# Tuning a minibinder against PH0828

A tyrosine in a target loop is the landmark of this site: the starting binder both rests against it and hydrogen bonds to it through backbone atoms. The target is the archaeal protein PH0828, a putative gamma-glutamylcyclotransferase, and the binder is a 63-residue minibinder. Every structure and every effect on binding here is computed, not measured.

Target sequence: MSYKEKSVRIAVYGTLRKGKPLHWYLKGAKFLGEDWIEGYQLYFEYLPYAVKGKGKLKVEVYEVDKETFERINEIEIGTGYRLVEVSTKFGKAFLWEWGSKPRGKRIKSGDFDEIR

Starting binder: MEEVAKKFLENPKLMRRVLKELVKRGYLKGLKPDGDDSDPRVMKIVMMHPVAAKEILKELEKQ

Predicted complex (target, then binder):
């Protein structure tokens, strides 16, 4: 029986995005493209927070190997985010949402690239 | 960036010192900089100001 090595699809909206400080975690990842997903509001207080609610969220979608996924998951879970699965135009992807009360000010566009 | 983040992950006390200096210099208005040295949010917050964080790190390493 052959066993295929799996890649993991993730959707990122914050510090992991292209041009953002933690993007180096995605070195070697396959960029699939950008998408807008429904059902999230983006907030910012020192860090970005995606919170379930009426709105849209700009994401970049990547395929990463298992080791990369586990490294990201460790830091995001440790930071207090929680792992969920969302639908994107590239298929289902994991995303690290904020499961608690929104923090900071809303970024109405849903696009973290607007934060300098 | 990766190198700076790795230094912070390996030395939580150094990372906290950089956070305190960022607050002192006005980059993080309203943030109270004291807290658990092992808080993983600190690295992410400091890295949101990468130029300043690198400069402060260089200053601290000269001591």

That tyrosine, target Y46, meets binder loop residues L28, K29 and L31. The binder's first helix lies against target W24. Its third helix covers a largely nonpolar surface that includes target L22, L47 and I75, and pairs binder K44 with target E76. Each step mutates the reference, the best binder so far, beginning with this one.

Step 1. For the E2I and M47Y variant, the interface is predicted to bind far worse. In the reference, E2 in the first helix leans on target W24 and forms a salt bridge with target K27, while M47 in the third helix touches target L22. Isoleucine removes the charge and tyrosine adds a rigid ring, but the variant has no reliable pose, and either mutation could be responsible.

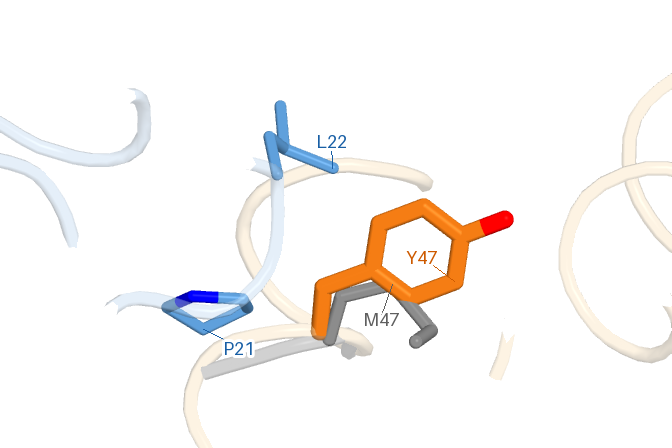
M47Y is overlaid on the earlier pose, with the old side chain gray, the new one orange, and target P21 and L22 blue. Throughout, dashed lines are the polar contacts of just the one model drawn; the text counts only contacts that most of the models share.

Step 2. Upon G30W and P40G, the complex is predicted to form much less readily. Loop residue G30 only grazes target Y46, and P40 in the third helix sits against target G78. The variant cannot be placed with confidence. Tryptophan may strain a loop shape that glycine allows, or the new glycine may loosen the helix.

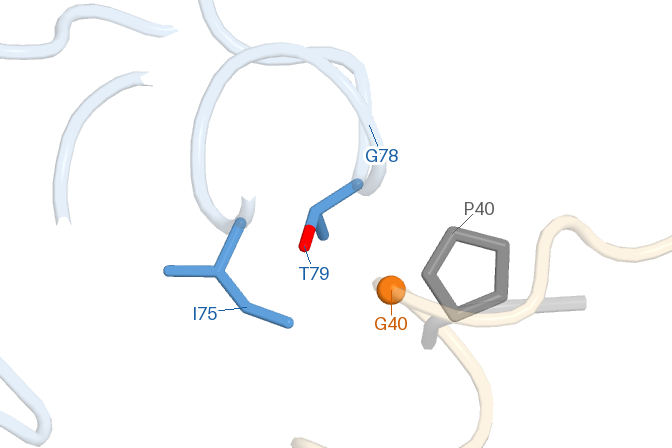
P40G is shown with target I75, G78 and T79.

Step 3. Modelled binding under M47H and M48Y is severely impaired. These third-helix methionines cover nonpolar surface, M47 on target L22 and M48 on target P21, F44 and F112. No convincing pose remains, perhaps because rings cannot follow the surface as flexible chains do.

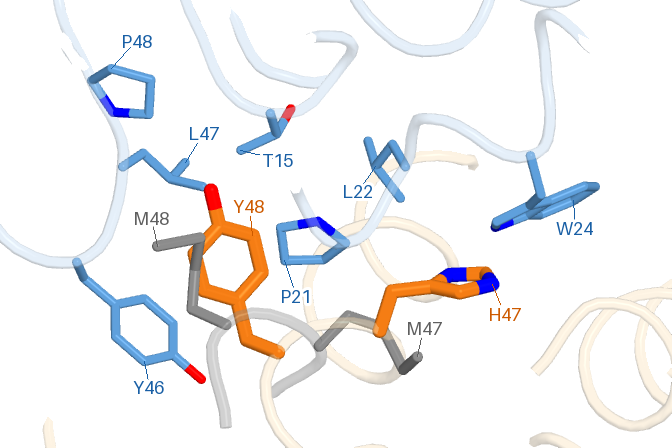
M47H and M48Y appear among target P21, L22, W24 and Y46.

Step 4. Carrying M48W, the binder is expected to bind far more weakly than the reference. This single mutation, at the residue facing target P21, F44 and F112, is enough to leave the pose uncertain. Tryptophan is also hydrophobic, so its size or shape is the likely problem.

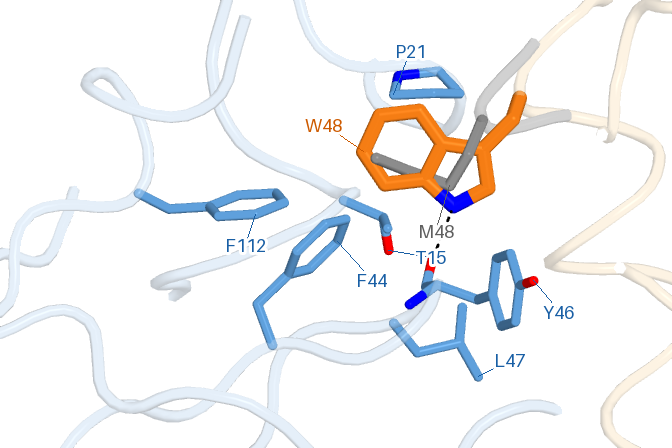
M48W is drawn with target P21, F44 and F112.

Step 5. For the M43F variant, the interface is predicted to bind better. M43 in the third helix touches target L22 and I75, whereas phenylalanine rests on I75 alone, plausibly giving it a broader, firmer surface. Elsewhere, binder M1 gains contact with target W24, L9 reaches target I75, and P40 shifts from target G78 to T79. The E2 salt bridge to target K27 and the M48 contact with target F44 lapse. M43F enters the reference.

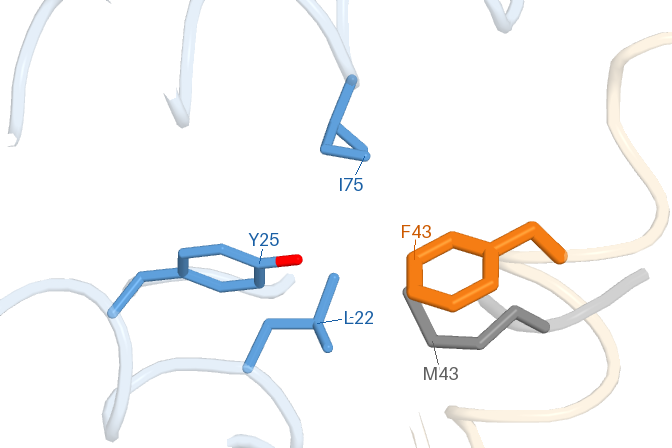
M43F is shown beside target L22, Y25 and I75.

Step 6. Upon I45V, the modelled complex forms less readily. Both side chains reach from the third helix to target Y46 and L47, so no lost partner explains the drop. Valine is one carbon smaller and may fill the space less snugly.

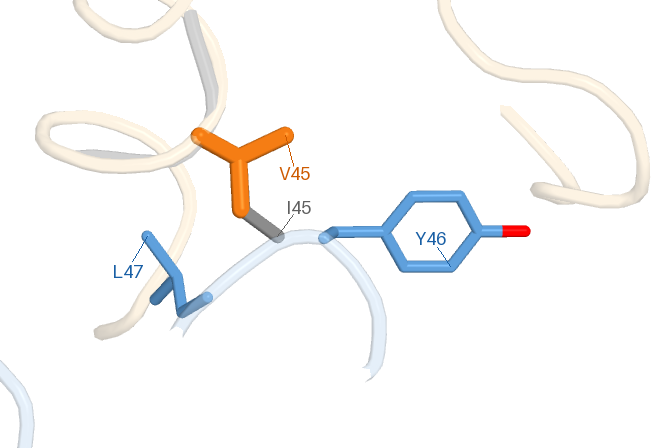
I45V is shown with target Y46 and L47.

Step 7. Predicted binding under L9E and L28K is greatly impaired. Position 9 in the first helix trades packing against target I75 for a salt bridge with target R71. In the loop, lysine only brushes target Y46, where leucine rests against it. The K29 backbone also loses its hydrogen bond to that tyrosine, and R41 stops packing against target R103. The loosened loop probably costs more than the new salt bridge returns.

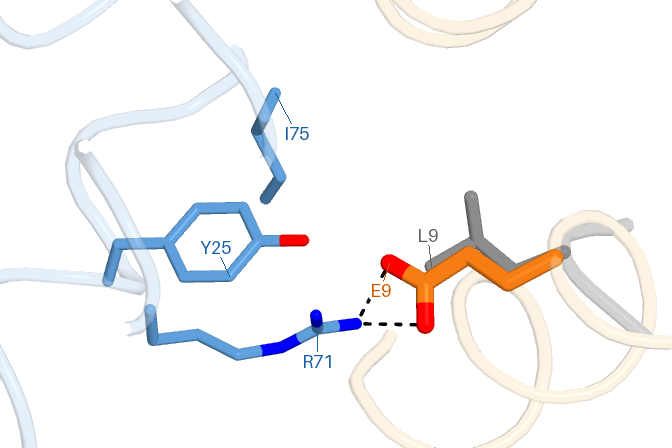
L9E appears with target Y25, R71 and I75.

Step 8. Carrying K29P and L31F, the binder improves on the reference in predicted binding. Both loop positions keep their backbone hydrogen bonds to target Y46, and F31 lies against it as leucine does. In the third helix, R41 now packs against target Y49, while K44 gains a hydrogen bond to target T15 and packing against target E76. Proline may steady the loop and phenylalanine may suit its aromatic partner, but their contributions cannot be separated. Both are carried forward.

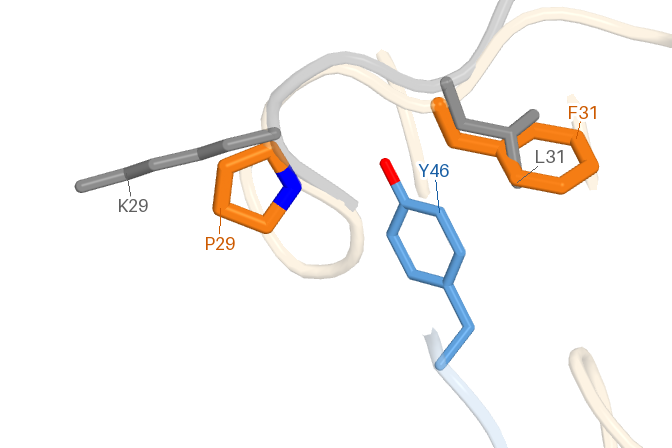
K29P and L31F are drawn with target Y46.

Step 9. For the L9E and D37Q variant, the interface is predicted to bind about as well as before. E9 gives up target I75 and merely skims target Y25, and loop position 37 has no lasting target contact in either form. The reference stays. Since L9E appears tolerable here, L28K becomes the likelier cause of the loss in step 7, although the reference has changed in between.

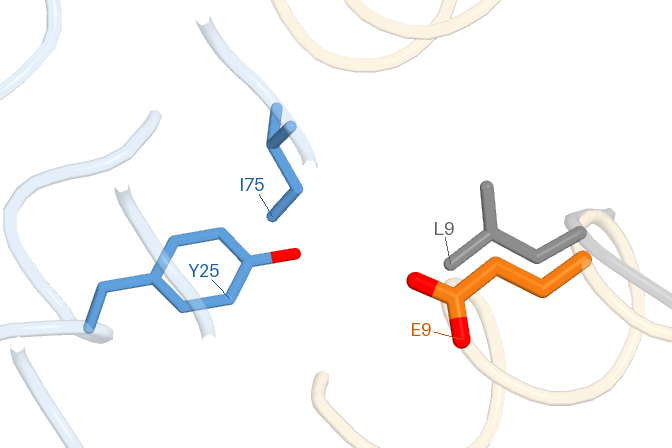
L9E is shown near target Y25 and I75.

Step 10. Upon R41E and M47K, the complex is expected to form far less readily. R41 in the third helix lies near the like charge of target R103, so a charge reversal looks attractive on paper. However, the arginine also packs against target L47, Y49 and T79 and hydrogen bonds to Y49. With no dependable pose for the variant, the cause could be the loss of those contacts or the charge that M47K brings beside target L22.

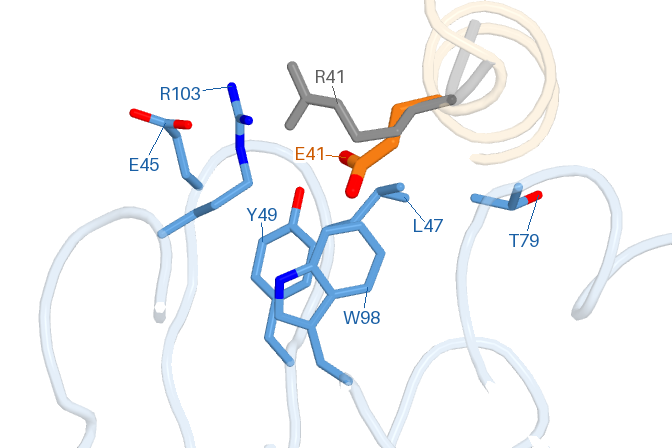
R41E is overlaid on the earlier pose with target L47, Y49, T79 and R103.

Step 11. Computed binding under M1I and M48Y is impaired. Position 1 keeps its contact with target W24. M48 touches target T15, P21 and L47 in this reference, and tyrosine keeps the first two while exchanging L47 for F44 and F112. Meanwhile K44 stops packing against target T15 and M47 leaves target L22. The ring can apparently be accommodated, but perhaps at its neighbours' expense, and M1I may also contribute.

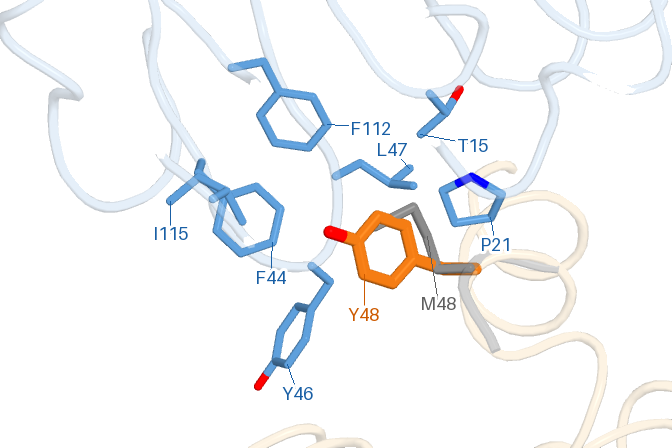
M48Y appears among target T15, P21, F44 and F112.

Step 12. Carrying E2D and R41P, the binder falls far below the reference in predicted binding. Aspartate preserves the current contacts of E2, packing against target W24 and pairing with target R71. Proline keeps only target T79, giving up target L47 and Y49 along with the hydrogen bond. R41P is thus the stronger suspect, especially as it restricts the helix backbone right after P40.

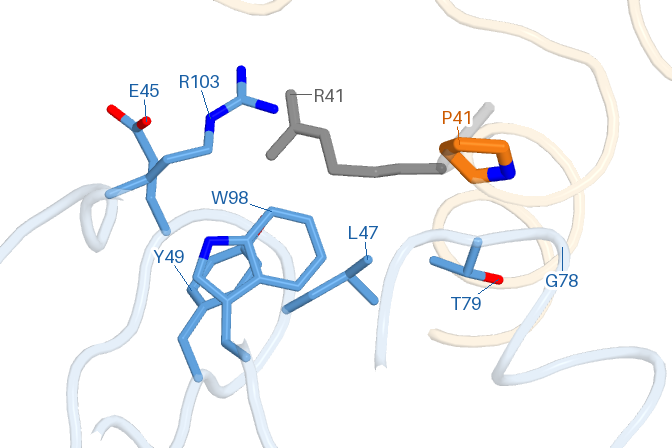
R41P is shown with target L47, Y49, T79 and R103.

Step 13. For the F31S and K44I variant, the interface is predicted to bind much worse. K44 is central to the third helix, lying among target L22, L47, I75, T79 and Y81, with a salt bridge to target E76 and a hydrogen bond to target T15. An isoleucine side chain can make neither polar link, and serine removes the loop's ring from beside target Y46. Either loss might explain why no trustworthy pose emerges.

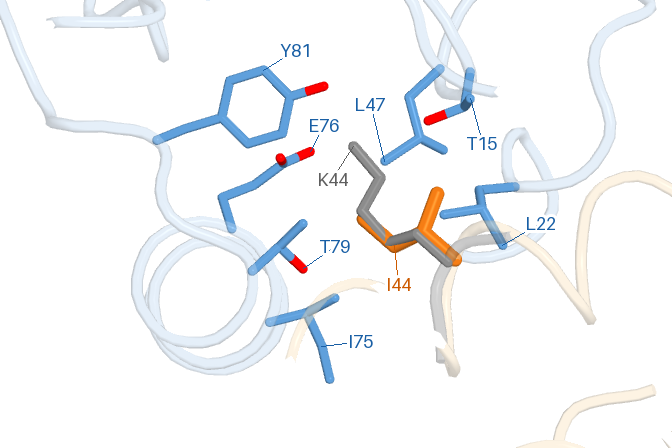
K44I is drawn among target T15, L22, E76 and Y81.

Step 14. Upon M47K and M48A, the modelled complex forms far less readily. Lysine puts a charge where methionine covers target L22, and alanine is probably too short to span target T15, P21 and L47. The binder's placement becomes uncertain, consistent with a need for nonpolar cover here.

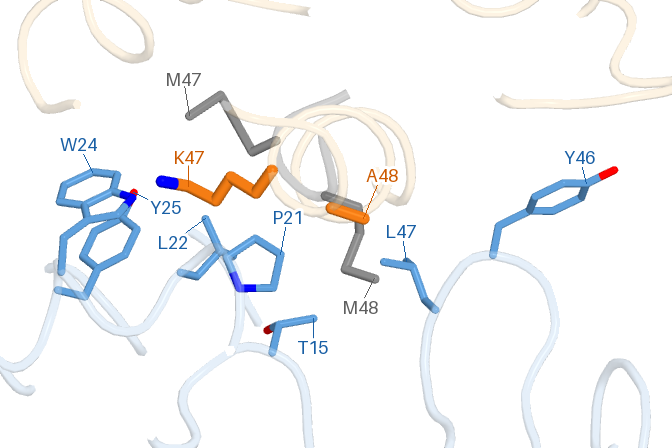
M47K and M48A are overlaid on the earlier pose with target T15, P21, L22 and L47.

Step 15. Predicted binding under F43V is impaired. Valine scarcely reaches target I75, on which phenylalanine rests, and binder L9 loses that residue too. Together with step 5, this suggests that position 43 benefits from a large, flat side chain.

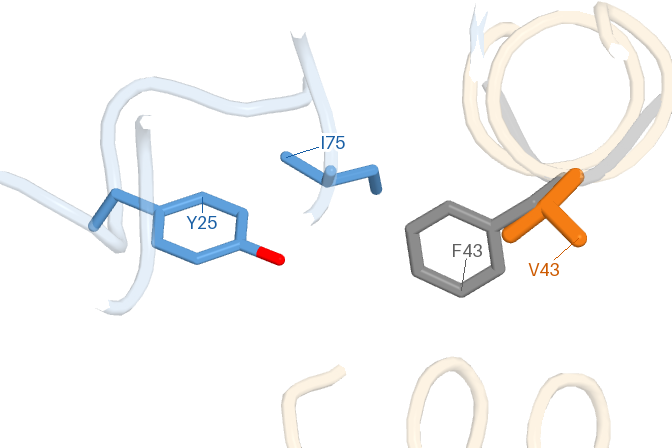
F43V is shown beside target Y25 and I75.

Step 16. Carrying F43L and I45L, the binder is expected to bind much more weakly than the reference. L43 still touches target I75, and L45 still touches target Y46 and L47, so the contacts do not explain the loss. Exact side-chain shape may matter at one or both positions, as the single valine mutations also suggest.

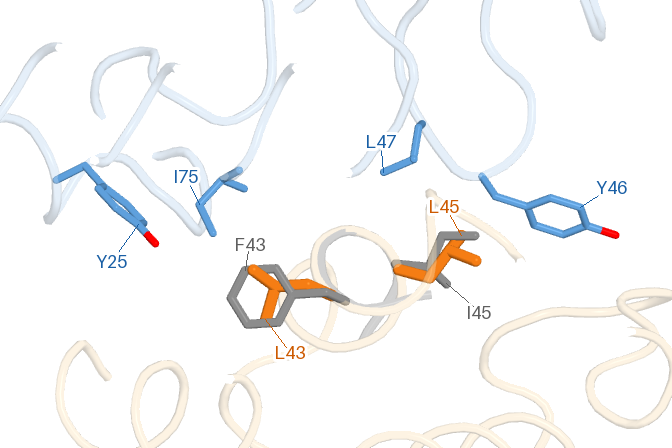
F43L and I45L appear with target Y46, L47 and I75.

Step 17. For the R41N and M48D variant, the computed interface binds far worse. Asparagine lacks arginine's reach toward target Y49, and aspartate brings a negative charge to the position facing target P21 and L47. Both are plausible costs, and the variant gives no firm pose to tell them apart.

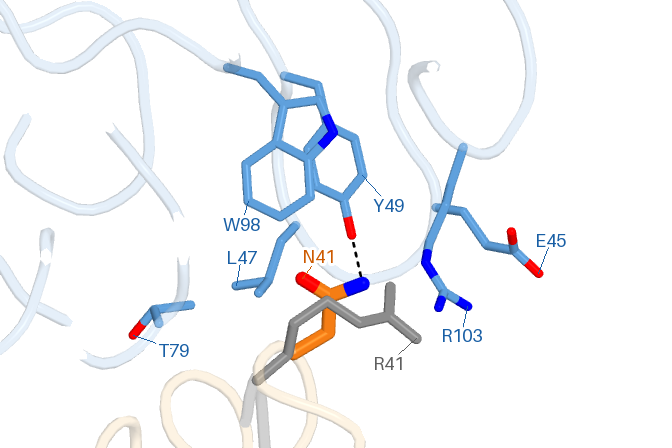
R41N is drawn with target L47, Y49, T79 and R103.

Step 18. Upon V4L and P40A, the complex is predicted to form more readily. P40 only skirts target G78 and T79 in this reference, whereas alanine settles against G78 and makes a backbone hydrogen bond to T79. Unlike proline, alanine has a backbone NH to donate. Binder S38 gains a hydrogen bond to the target G78 backbone, F43 reaches target L22, and E2 switches its salt bridge from target R71 to K27. Packing of L9 on target I75 and of R41 on target Y49 is lost. Position 4 in the first helix has no stable target contact either way, so P40A is the likelier contributor, though it is never tested alone. Both mutations are kept.

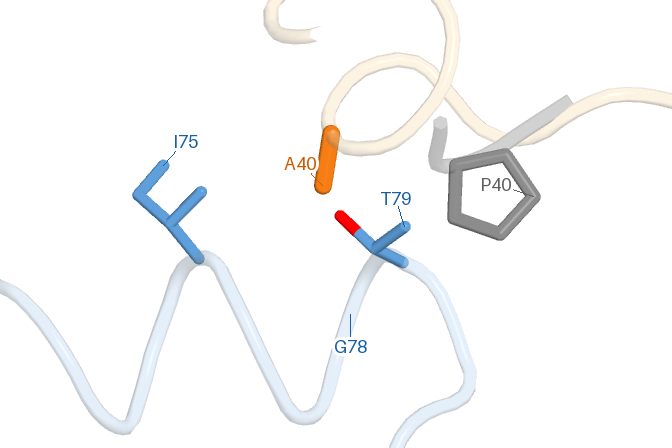
P40A is shown with target I75, G78 and T79, with the old binder overlaid on the new pose.

Step 19. Modelled binding under E2V and L28Q is strongly impaired. Valine cannot form the salt bridge with target K27, and glutamine puts a polar group where leucine meets target Y46. No credible pose results. The losses in steps 1 and 7 involve these positions too, but none of these variants isolates either.

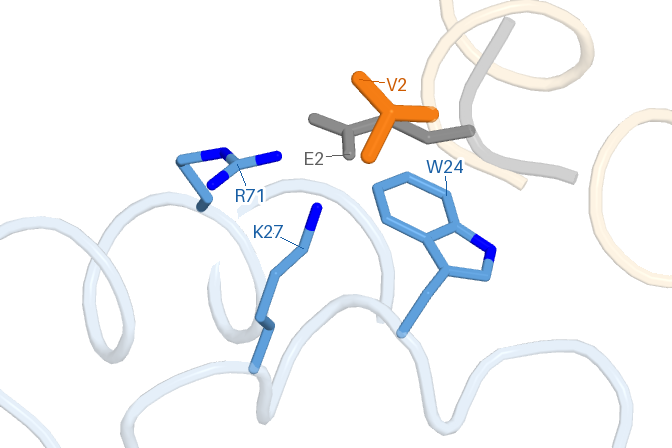
E2V is overlaid on the earlier pose with target W24, K27 and R71.

The best design overall is the reference from step 18, carrying V4L, K29P, L31F, P40A and M43F. It is predicted to bind far better than the start, and its interface is modelled with confidence.

Final binder: MEELAKKFLENPKLMRRVLKELVKRGYLPGFKPDGDDSDARVFKIVMMHPVAAKEILKELEKQ

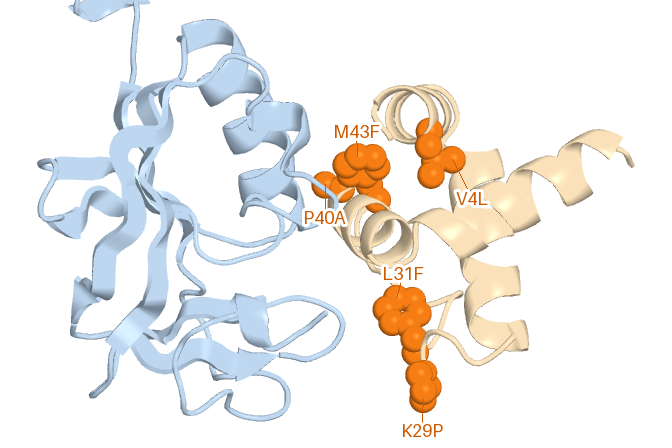
The final complex shows the target in pale blue and the binder in pale orange, with side chains that differ from the start as orange spheres.

The predictions favor a binder whose third helix carries most of the interface with closely fitted side chains. Single mutations give the clearest support: phenylalanine at 43 against target I75, isoleucine over valine at 45 against target Y46 and L47, and methionine over tryptophan at 48 against target P21, F44 and F112. Paired mutations point, less firmly, to alanine at 40 beside target G78 and T79, arginine at 41 reaching target Y49, lysine at 44 pairing with target E76, and methionine at 47 covering target L22.

Around target Y46, the predictions favor a loop with nonpolar L28 and with P29 and F31 holding the backbone hydrogen bonds. The best design also keeps an acidic residue at 2, beside target W24 and K27. The changes to avoid, on this computed evidence, are charges or rings at 47 and 48, polar residues at 28 and 31, and shorter side chains at 41, 43, 44 and 45.